# A nanobody against a bacterial BrnT family toxin

The target is a bacterial toxin of the BrnT family.

Target sequence: MIDLHRVEGFEWDPGNARKNEKHGVTQAEAEQIFVNEPLLLLADDKHSHREARFYALGKTNEERLLHISFTFRGNGTRIRIISARPMHRKERSIYEQKTP

Starting nanobody, numbered sequentially along the chain: QVQLVESGGGLVQAGGSLRLSCAASGFTVSTYRMYWYRQAPGKEREWVAAIYRSGGSTRYADSVKGRFTISRDNAKNTVYLQMNSLKPEDTAVYYCNVLADDSSGRVRGYWGQGTQVTVSA

Folding the sequences together gives this model.
Amino acid sequence: MIDLHRVEGFEWDPGNARKNEKHGVTQAEAEQIFVNEPLLLLADDKHSHREARFYALGKTNEERLLHISFTFRGNGTRIRIISARPMHRKERSIYEQKTP
Amino acid sequence: QVQLVESGGGLVQAGGSLRLSCAASGFTVSTYRMYWYRQAPGKEREWVAAIYRSGGSTRYADSVKGRFTISRDNAKNTVYLQMNSLKPEDTAVYYCNVLADDSSGRVRGYWGQGTQVTVSA
């Protein structure tokens, strides 16, 4: 079970800050999905060869539905967002079906 | 600004009970997931319990499951940890924690100063 209980904050550096802007997703928007509910967390086995990677499906404070690819840093105390984008149609269907 | 203040710690015999409180200001406790952690001397801080925003669902570390209960009182803007059947191994400073928006919309983690719980054999 993937859980955020150790998370204290987010790790931003030039490498991830610029990538997320190309989808029109701000750092604030990307962070917000982790405090809003519902939030679906999934392992990314396809990309977890050297470092465990995960997906998040969640929503911003303004109800924007995002897909976030991320990893944990600092022994689980920080989230480093790898990419953030709007959900695709299939992801949106999964998210809406798994939320009450 | 976000503040968390823990209280209710003390000295208690093994098998006893304590109720910890985490008074929050600067946000509404029902808006975010909230957590209890503990840290024994010389050890890393470890997660104990979580209470979720939606439906108030709860989760617990295996070491405390069945003995501890996290709850909240929205009218008092306070989160509680009811600790029953206490063991010497539960001796630690207990902290509450929240990951929450600040006024700029950015998300940050906040911690209280902690409350000491000591369980004597």
């Amino acid at each position: 079970m993937i859980d955020l209980h150790r998370v204290e904050g987010f790790e931003w550096d030039p490498g991830n800050a610029r990538k997320n802007e190309k989808h029109g997703v701000t750092q604030a928007e990307a962070e917000q999905i982790f405090v809003n509910e519902p939030l679906l967390l999934l392992a990314d086995d396809k990309h977890s060869h050297r470092e465990a990677r995960f997906y998040a499906l969640g929503k911003t404070n303004e109800e924007r539905l995002l897909h976030i690819s991320f990893t944990f840093r600092g022994n689980g105390t920080r989230i480093r967002i790898i990419s953030a984008r709007p959900m695709h149609r299939k992801e949106r269907s999964i998210y809406e079906q798994k939320t009450p | 600004q976000v503040q968390l203040v823990e209280s209710g710690g003390g000295l208690v015999q093994a098998g006893g009970s304590l109720r910890l409180s985490c008074a929050a200001s600067g946000f509404t406790v029902s808006t975010y997931r909230m957590y209890w952690y503990r840290q024994a001397p010389g050890k890393e801080r470890e997660w104990v319990a979580a209470i979720y925003r939606s439906g108030g669902s709860t989760r617990y570390a295996d070491s405390v499951k069945g003995r501890f209960t996290i709850s909240r009182d929205n009218a008092k803007n306070t989160v509680y940890l009811q600790m029953n059947s206490l063991k010497p191994e539960d001796t630690a400073v207990y902290y509450c924690n929240v990951l929450a928006d600040d006024s700029s919309g950015r998300v940050r983690g906040y911690w209280g100063q902690g409350t000491q719980v000591t369980v004597s054999a």

All structures and binding effects described here are computed, and none has been measured.

## 1. Y52H and N97A

The binder's Tyr52, in CDR2, hydrogen-bonds to target Asp3, while Asn97, in CDR3, has no lasting contact. Replacing them with histidine and alanine probably makes no difference to binding.

His52 only grazes target Glu37, Ala97 stays clear, and the binder's Tyr37 loses its bond to the backbone of target Arg6. These bonds appear dispensable. The starting sequence remains the working design.

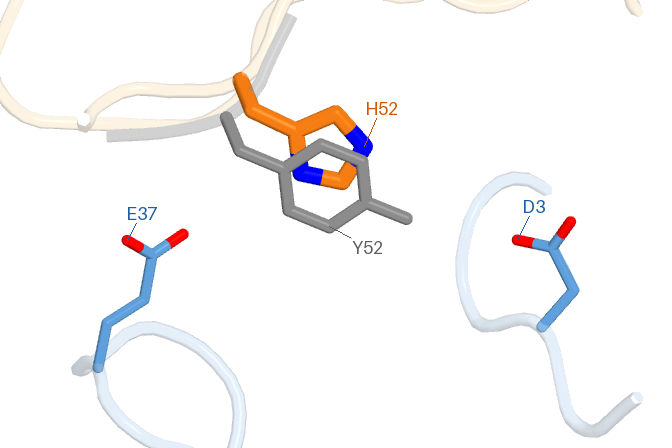
Y52H near target Asp3 and Glu37, with the old side chain gray, the new one orange and the target's residues blue. Dashes in these pictures mark polar contacts in a single prediction; the text follows the consensus of the predictions, so the two can differ.

## 2. R33F and R106H

Arg33, in CDR1, hydrogen-bonds to the backbone of target Phe34. Arg106, in CDR3, lies along a target helix, bonding to Gln27, resting on Ala28 and forming a salt bridge with Glu31. R33F with R106H yields a binder predicted to grip the target less firmly than the working design.

Phe33 leans on target Glu37 and cannot donate the old bond. His106 still touches the helix, but holds Glu31 with only a hydrogen bond. Losing positive charge beside these glutamates may be the cost, though either replacement could be responsible.

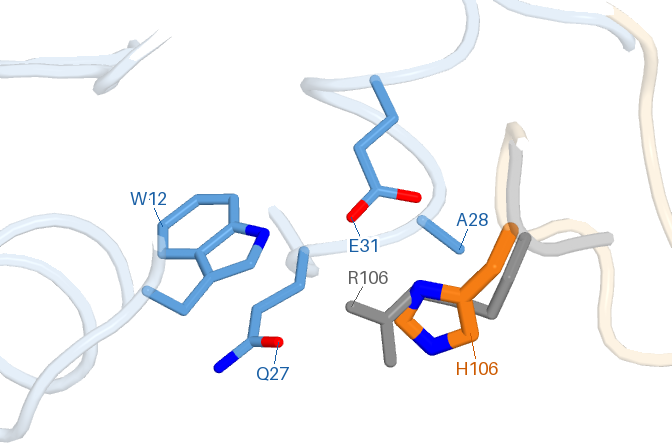
R106H beside target Trp12, Gln27, Ala28 and Glu31.

## 3. G105P

Gly105, in CDR3, makes a backbone hydrogen bond to target Gln32. As long as G105P is included, the binder is expected to underperform the working design by a wide margin.

The variant has no reliably predicted placement on the target. Proline lacks an amide hydrogen and restricts the backbone, so it may prevent a loop shape that glycine adopts easily.

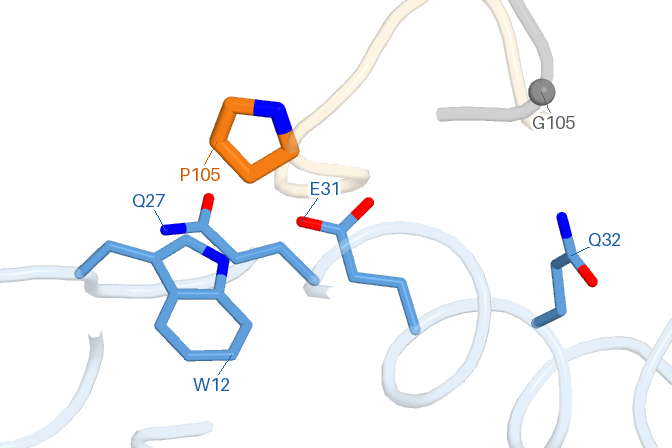
G105P laid onto the earlier design's pose, near target Trp12, Gln27, Glu31 and Gln32.

## 4. R106S and V107P

Next to Arg106 and its salt bridge, the binder's Val107 nestles among target Phe10, Glu31, Gln32 and Val35, and its backbone bonds to Glu31. With R106S and V107P in place, the binder underperforms the working design in the prediction.

Ser106 keeps only a hydrogen bond to target Glu31, and Pro107 loses the backbone bond and the contact with Gln32. The binder shifts: Arg33 gains a salt bridge to target Glu37, but Tyr35 and Trp47 leave target His5. This stretch of CDR3 seems to help position the whole binder.

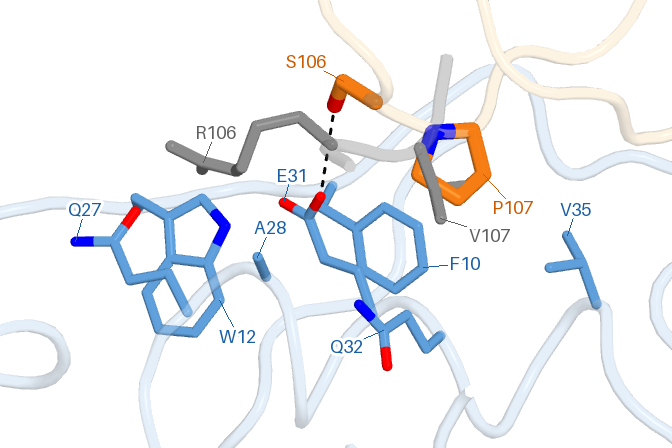
V107P and R106S among target Phe10, Trp12, Gln27, Ala28, Glu31, Gln32 and Val35.

## 5. Y32K and Y35R

In CDR1, Tyr32 rests against target Val35 and Tyr35 against target His5. The Y32K and Y35R variant is predicted to bind better.

Lys32 finds no stable partner, but Arg35 hydrogen-bonds to the backbone of target Leu4, His5 and Val7, and the binder's Leu99 gains contact with target Glu8. Arginine's guanidinium group suits a loop with exposed carbonyls, making it the likelier source of the gain, although it is not tested alone. Both replacements enter the working design.

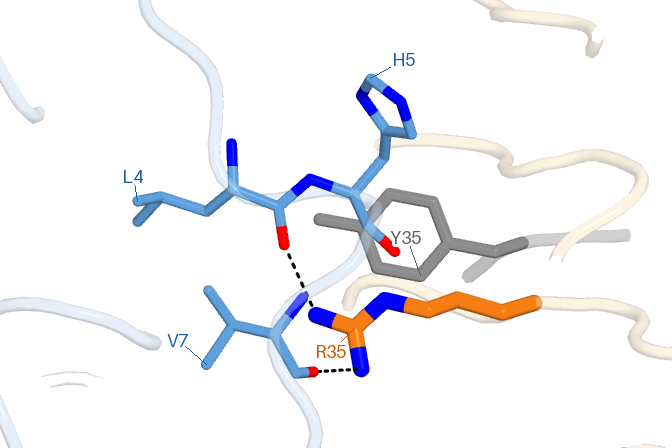
Y35R beside target Leu4, His5 and Val7.

## 6. R59Y

Arg59, in CDR2, forms a salt bridge with target Asp3. After R59Y, the binder is predicted to bind tighter.

Tyr59 gives up the bridge and lies against target His5. An exposed ion pair competes with water and often contributes little, so covering the histidine with an aromatic ring is plausibly worth more. R59Y is carried forward.

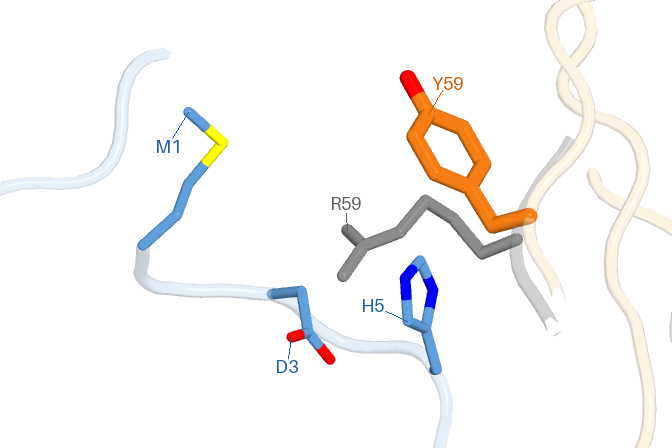
R59Y near target Met1, Asp3 and His5.

## 7. R53W

Arg53, in CDR2, lies against target Glu37 and bonds to it through its own backbone. R53W probably leaves binding about where it is.

Trp53 spreads across target Val35, Asn36 and Glu37, and the binder's Arg33 gains contact with target Leu4. Meanwhile, Leu99 loses target Val35, and Arg106 fits less closely against target Gln27. Gains and losses may cancel, and the working design keeps Arg53.

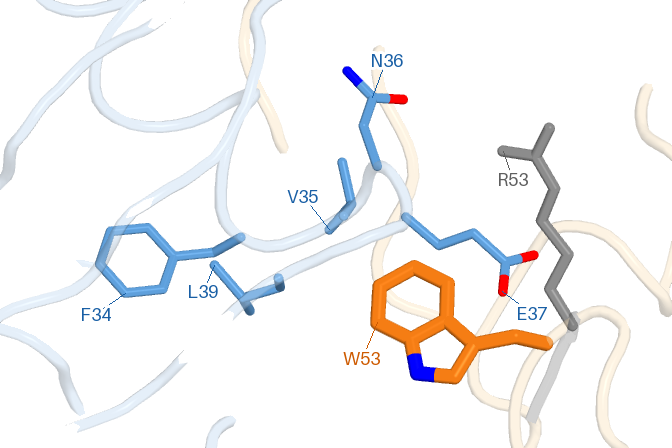
R53W beside target Phe34, Val35, Asn36, Glu37 and Leu39.

## 8. Y52F and G105E

The binder's Tyr52 now touches and hydrogen-bonds to target His5, while Gly105 still bonds to target Gln32. Y52F with G105E yields a binder expected to grip far less firmly than the working design.

Phe52 lacks the hydroxyl but contacts target His5 and Glu37. Glu105 loses the backbone bond and merely brushes target Ala28 and Gln32. Since position 52 has already tolerated histidine, suspicion falls on the glutamate, which brings bulk and negative charge toward a helix that carries Glu31.

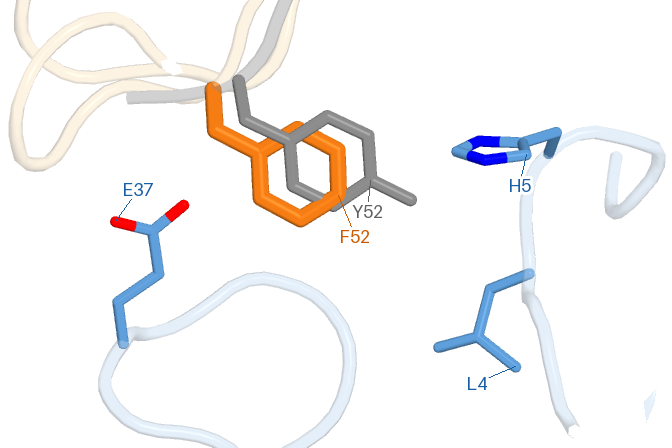
Y52F near target Leu4, His5 and Glu37.

## 9. R53W and D101S

Arg53 sits against target Glu37, and Asp101, in CDR3, hydrogen-bonds to target Asn61. With R53W and D101S included, the binder should, by prediction, outbind the working design.

Trp53 covers target Val35, Asn36, Glu37 and now Leu39. Ser101 preserves the bond to Asn61, and the binder's Lys32 reaches the backbone of target Val35. Because R53W alone is neutral, the gain points to D101S, by itself or in cooperation with the tryptophan. Serine may help by keeping the bond while removing a negative charge near an acidic surface. Both replacements join the working design.

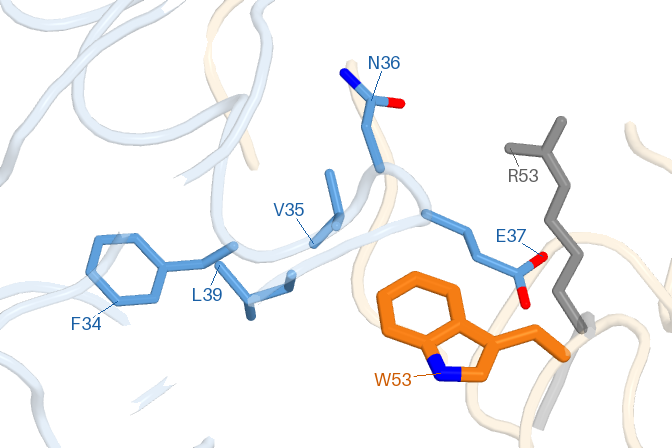
R53W alongside target Phe34, Val35, Asn36, Glu37 and Leu39.

## 10. L99R

Leu99, in CDR3, fits against target Val7 and Glu8. With L99R in place, the modelled binder underperforms the working design.

Arg99 touches target Glu8 and bonds to its backbone, but lets go of Val7, and the binder's Trp111 loses contact with Glu8. No salt bridge forms. The new bond apparently fails to repay the lost nonpolar contact, so leucine stays.

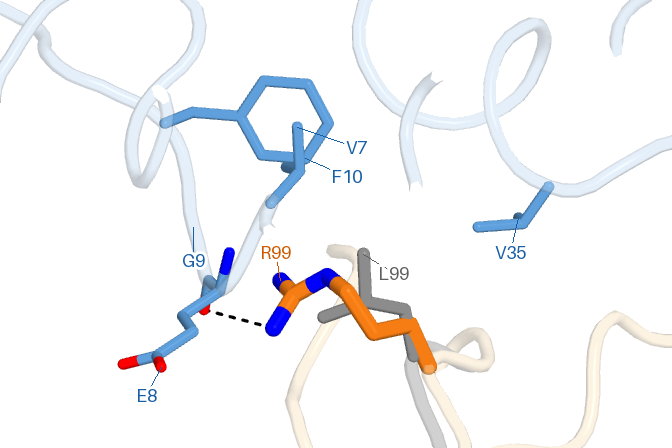
L99R among target Val7, Glu8, Gly9, Phe10 and Val35.

## 11. T31Y and G105I

Thr31, in CDR1, only skims target Val35, and Gly105 holds target Gln32 through its backbone. Predicted binding of the T31Y and G105I variant is severely impaired.

Tyr31 makes no persistent contact. Ile105 keeps the backbone bond and adds contact with target Ala28, while the binder's Arg106 loosens against target Gln27. These small changes hardly explain so large a loss. A branched side chain may strain the loop at position 105, though T31Y cannot be excluded.

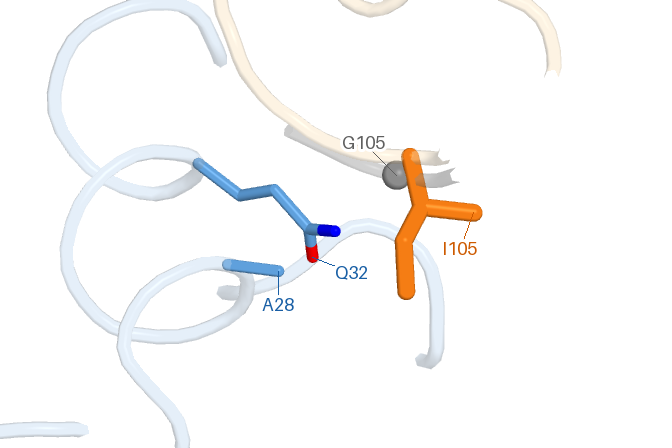
G105I beside target Ala28 and Gln32.

## 12. K32H and V107R

The binder's Lys32 bonds to the backbone of target Val35, and Val107 fills the space between target Phe10, Glu31, Gln32 and Val35. After K32H and V107R, the binder likely binds much more loosely.

No dependable pose emerges, so new contacts cannot be assigned. Forcing a long, charged side chain into a partly hydrophobic site that fits valine is the more plausible cause, but the replacements are not separated.

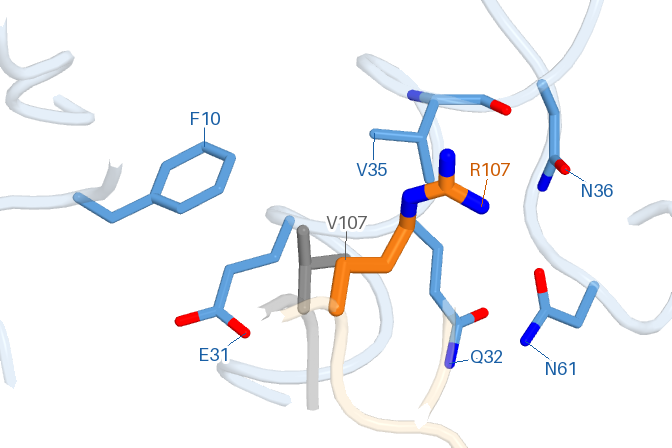
V107R laid onto the earlier design's pose, among target Phe10, Glu31, Gln32, Val35, Asn36 and Asn61.

## 13. Y52N and G109S

Tyr52 engages target His5, while Gly109, in CDR3, scarcely reaches target Glu8. Y52N with G109S probably has no net effect on binding.

Asn52 loses contact, while Ser109 bonds to the backbone of target Glu8. The binder's Tyr37 switches its bond from target His5 to Glu8, Ala50 meets target His5, and Arg35 releases target Leu4. This target loop seems to accept alternative contacts of similar value. Neither replacement is kept.

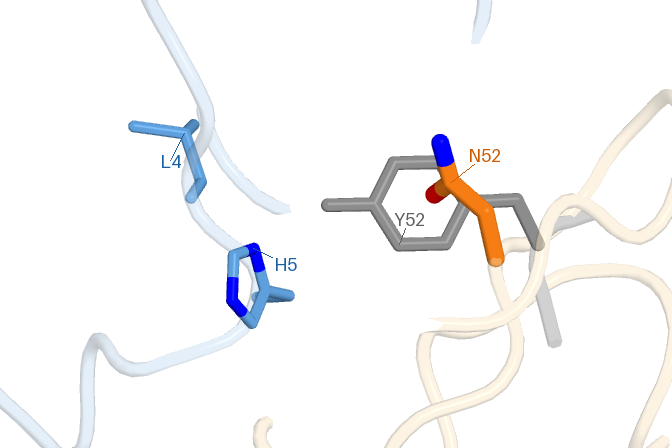
Y52N near target Leu4 and His5.

## 14. R33N and G105S

The binder's Arg33 touches target Leu4 and bonds to the backbone of Phe34, and Gly105 bonds to target Gln32. R33N with G105S yields a binder whose computed grip is weaker than the working design's.

Asn33 appears too short to reach either partner, while Ser105 retains the backbone bond. The vacancy at position 33 could explain the loss, but so could adding even a small side chain at 105.

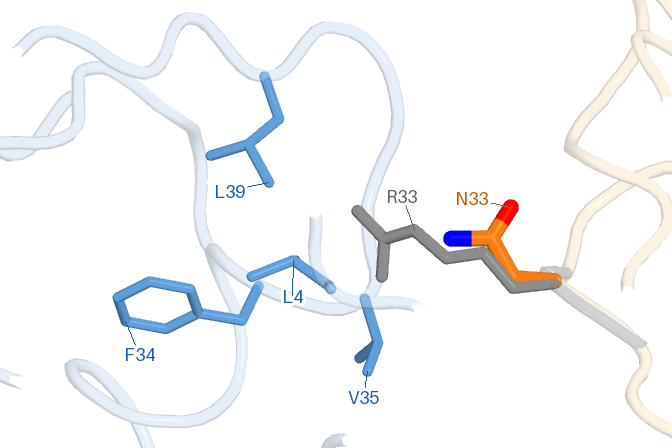
R33N near target Leu4, Phe34, Val35 and Leu39.

## 15. R33I and S54N

Arg33 spans target Leu4 and Phe34, and Ser54, in CDR2, hydrogen-bonds to target Glu37. With R33I and S54N included, the binder is expected to track the working design closely.

Ile33 keeps the contact with target Leu4 without bonding to Phe34, and Asn54 just brushes Glu37. The binder's Trp47 and Tyr52 gain bonds to the backbone of target His5 and Leu4, which may compensate. Arginine is evidently not indispensable at 33, but the working design is unchanged.

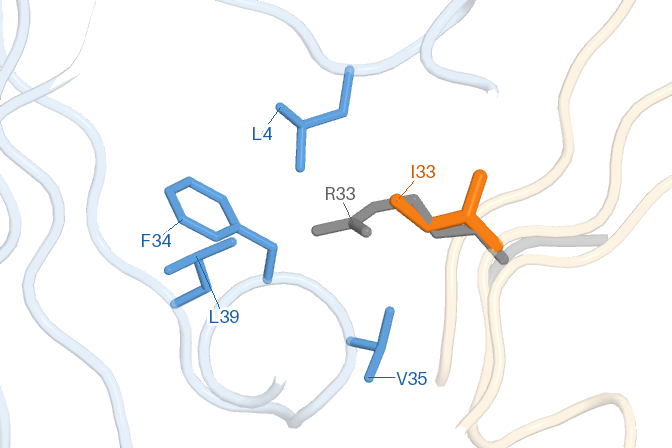
R33I beside target Leu4, Phe34, Val35 and Leu39.

## 16. L99V and R106L

Leu99 contacts target Val7 and Glu8, and Arg106 holds target Gln27, Ala28 and Glu31. With L99V and R106L in place, the binder is predicted to fall far below the working design.

Val99 trades target Val7 for Val35. Leu106 has only a glancing contact with Ala28, having lost the hydrogen bond and salt bridge. Stripping polar contacts from the helix probably costs most, though the shorter residue at 99 may contribute.

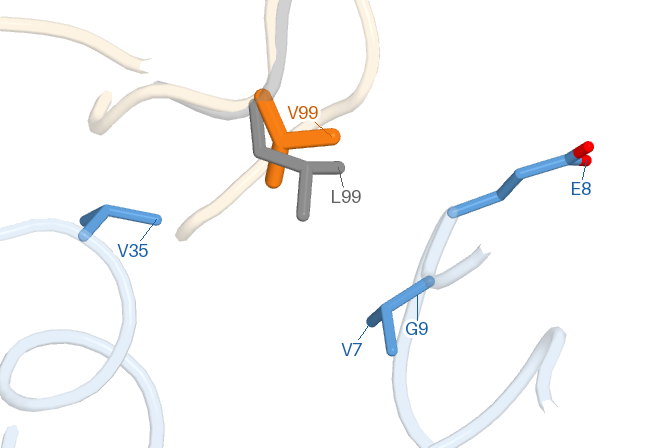
L99V among target Val7, Glu8, Gly9 and Val35.

## 17. R33W

Arg33 rests on target Leu4 and bonds to the backbone of Phe34. In the model, binding of the R33W variant is impaired.

Trp33 contacts both residues but makes no hydrogen bond. The binder's Lys32, Arg35 and Tyr37 lose bonds to the backbone of target Val35, Leu4 and His5, respectively. Since isoleucine is tolerated alongside S54N, the bulky ring disturbing its neighbors is a likelier explanation than the missing Phe34 bond alone. Arg33 stays.

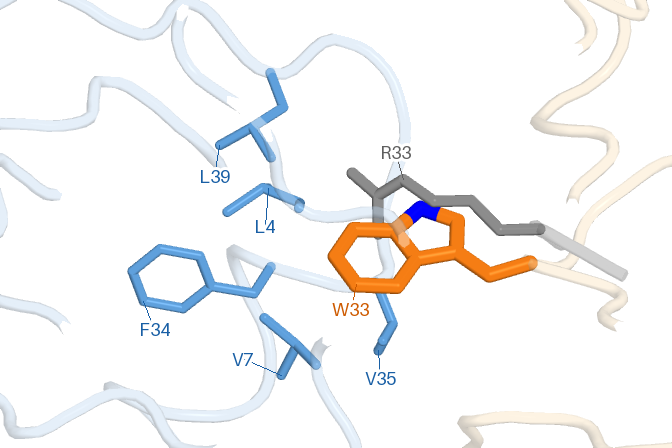
R33W among target Leu4, Val7, Phe34, Val35 and Leu39.

## The resulting design

The best design is variant 9, which carries Y32K, Y35R, R53W, R59Y and D101S. It has a confidently modelled interface and is predicted to bind far better than the starting nanobody.

Final sequence: QVQLVESGGGLVQAGGSLRLSCAASGFTVSTKRMRWYRQAPGKEREWVAAIYWSGGSTYYADSVKGRFTISRDNAKNTVYLQMNSLKPEDTAVYYCNVLASDSSGRVRGYWGQGTQVTVSA

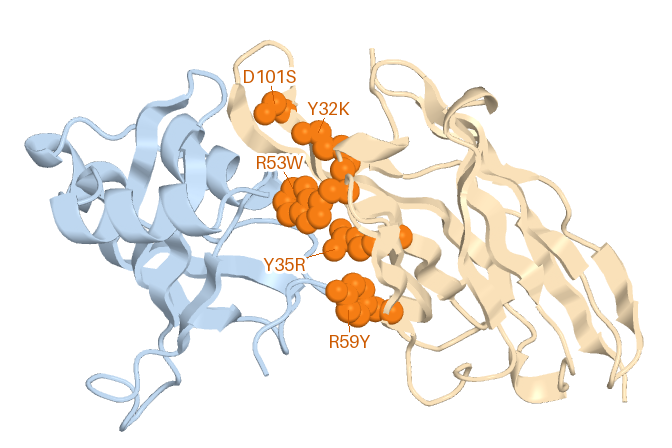
The final complex, with the target pale blue, the binder pale orange and the side chains that differ from the start as orange spheres.

## What the target wants from a binder

Along the target helix from Gln27 to Val35, the predictions favor a CDR3 with glycine at 105, arginine at 106 to pair with target Glu31, and a compact hydrophobic valine at 107. Every variant altering these positions fares worse, although only G105P is tested alone.

At the target loop from Leu4 to Glu8, they favor backbone hydrogen-bond donors, notably the binder's Arg35, with Tyr59 against target His5 and Leu99 against target Val7. Framework residues add support: Tyr37 and Trp47 meet target His5, Trp111 touches target Glu8, and Arg45 forms a salt bridge with it.

Elsewhere, a small neutral serine at binder position 101 suits target Asn61, and tryptophan at 53 covers the target from Val35 to Leu39, with a predicted gain only when that serine is present. Position 33 appears to need a side chain that reaches target Leu4 without aromatic bulk, while 52 and 54 seem more forgiving.

The predictions discourage added side chains at binder position 105, loss of the charge at 106, proline or arginine at 107, and arginine in place of Leu99.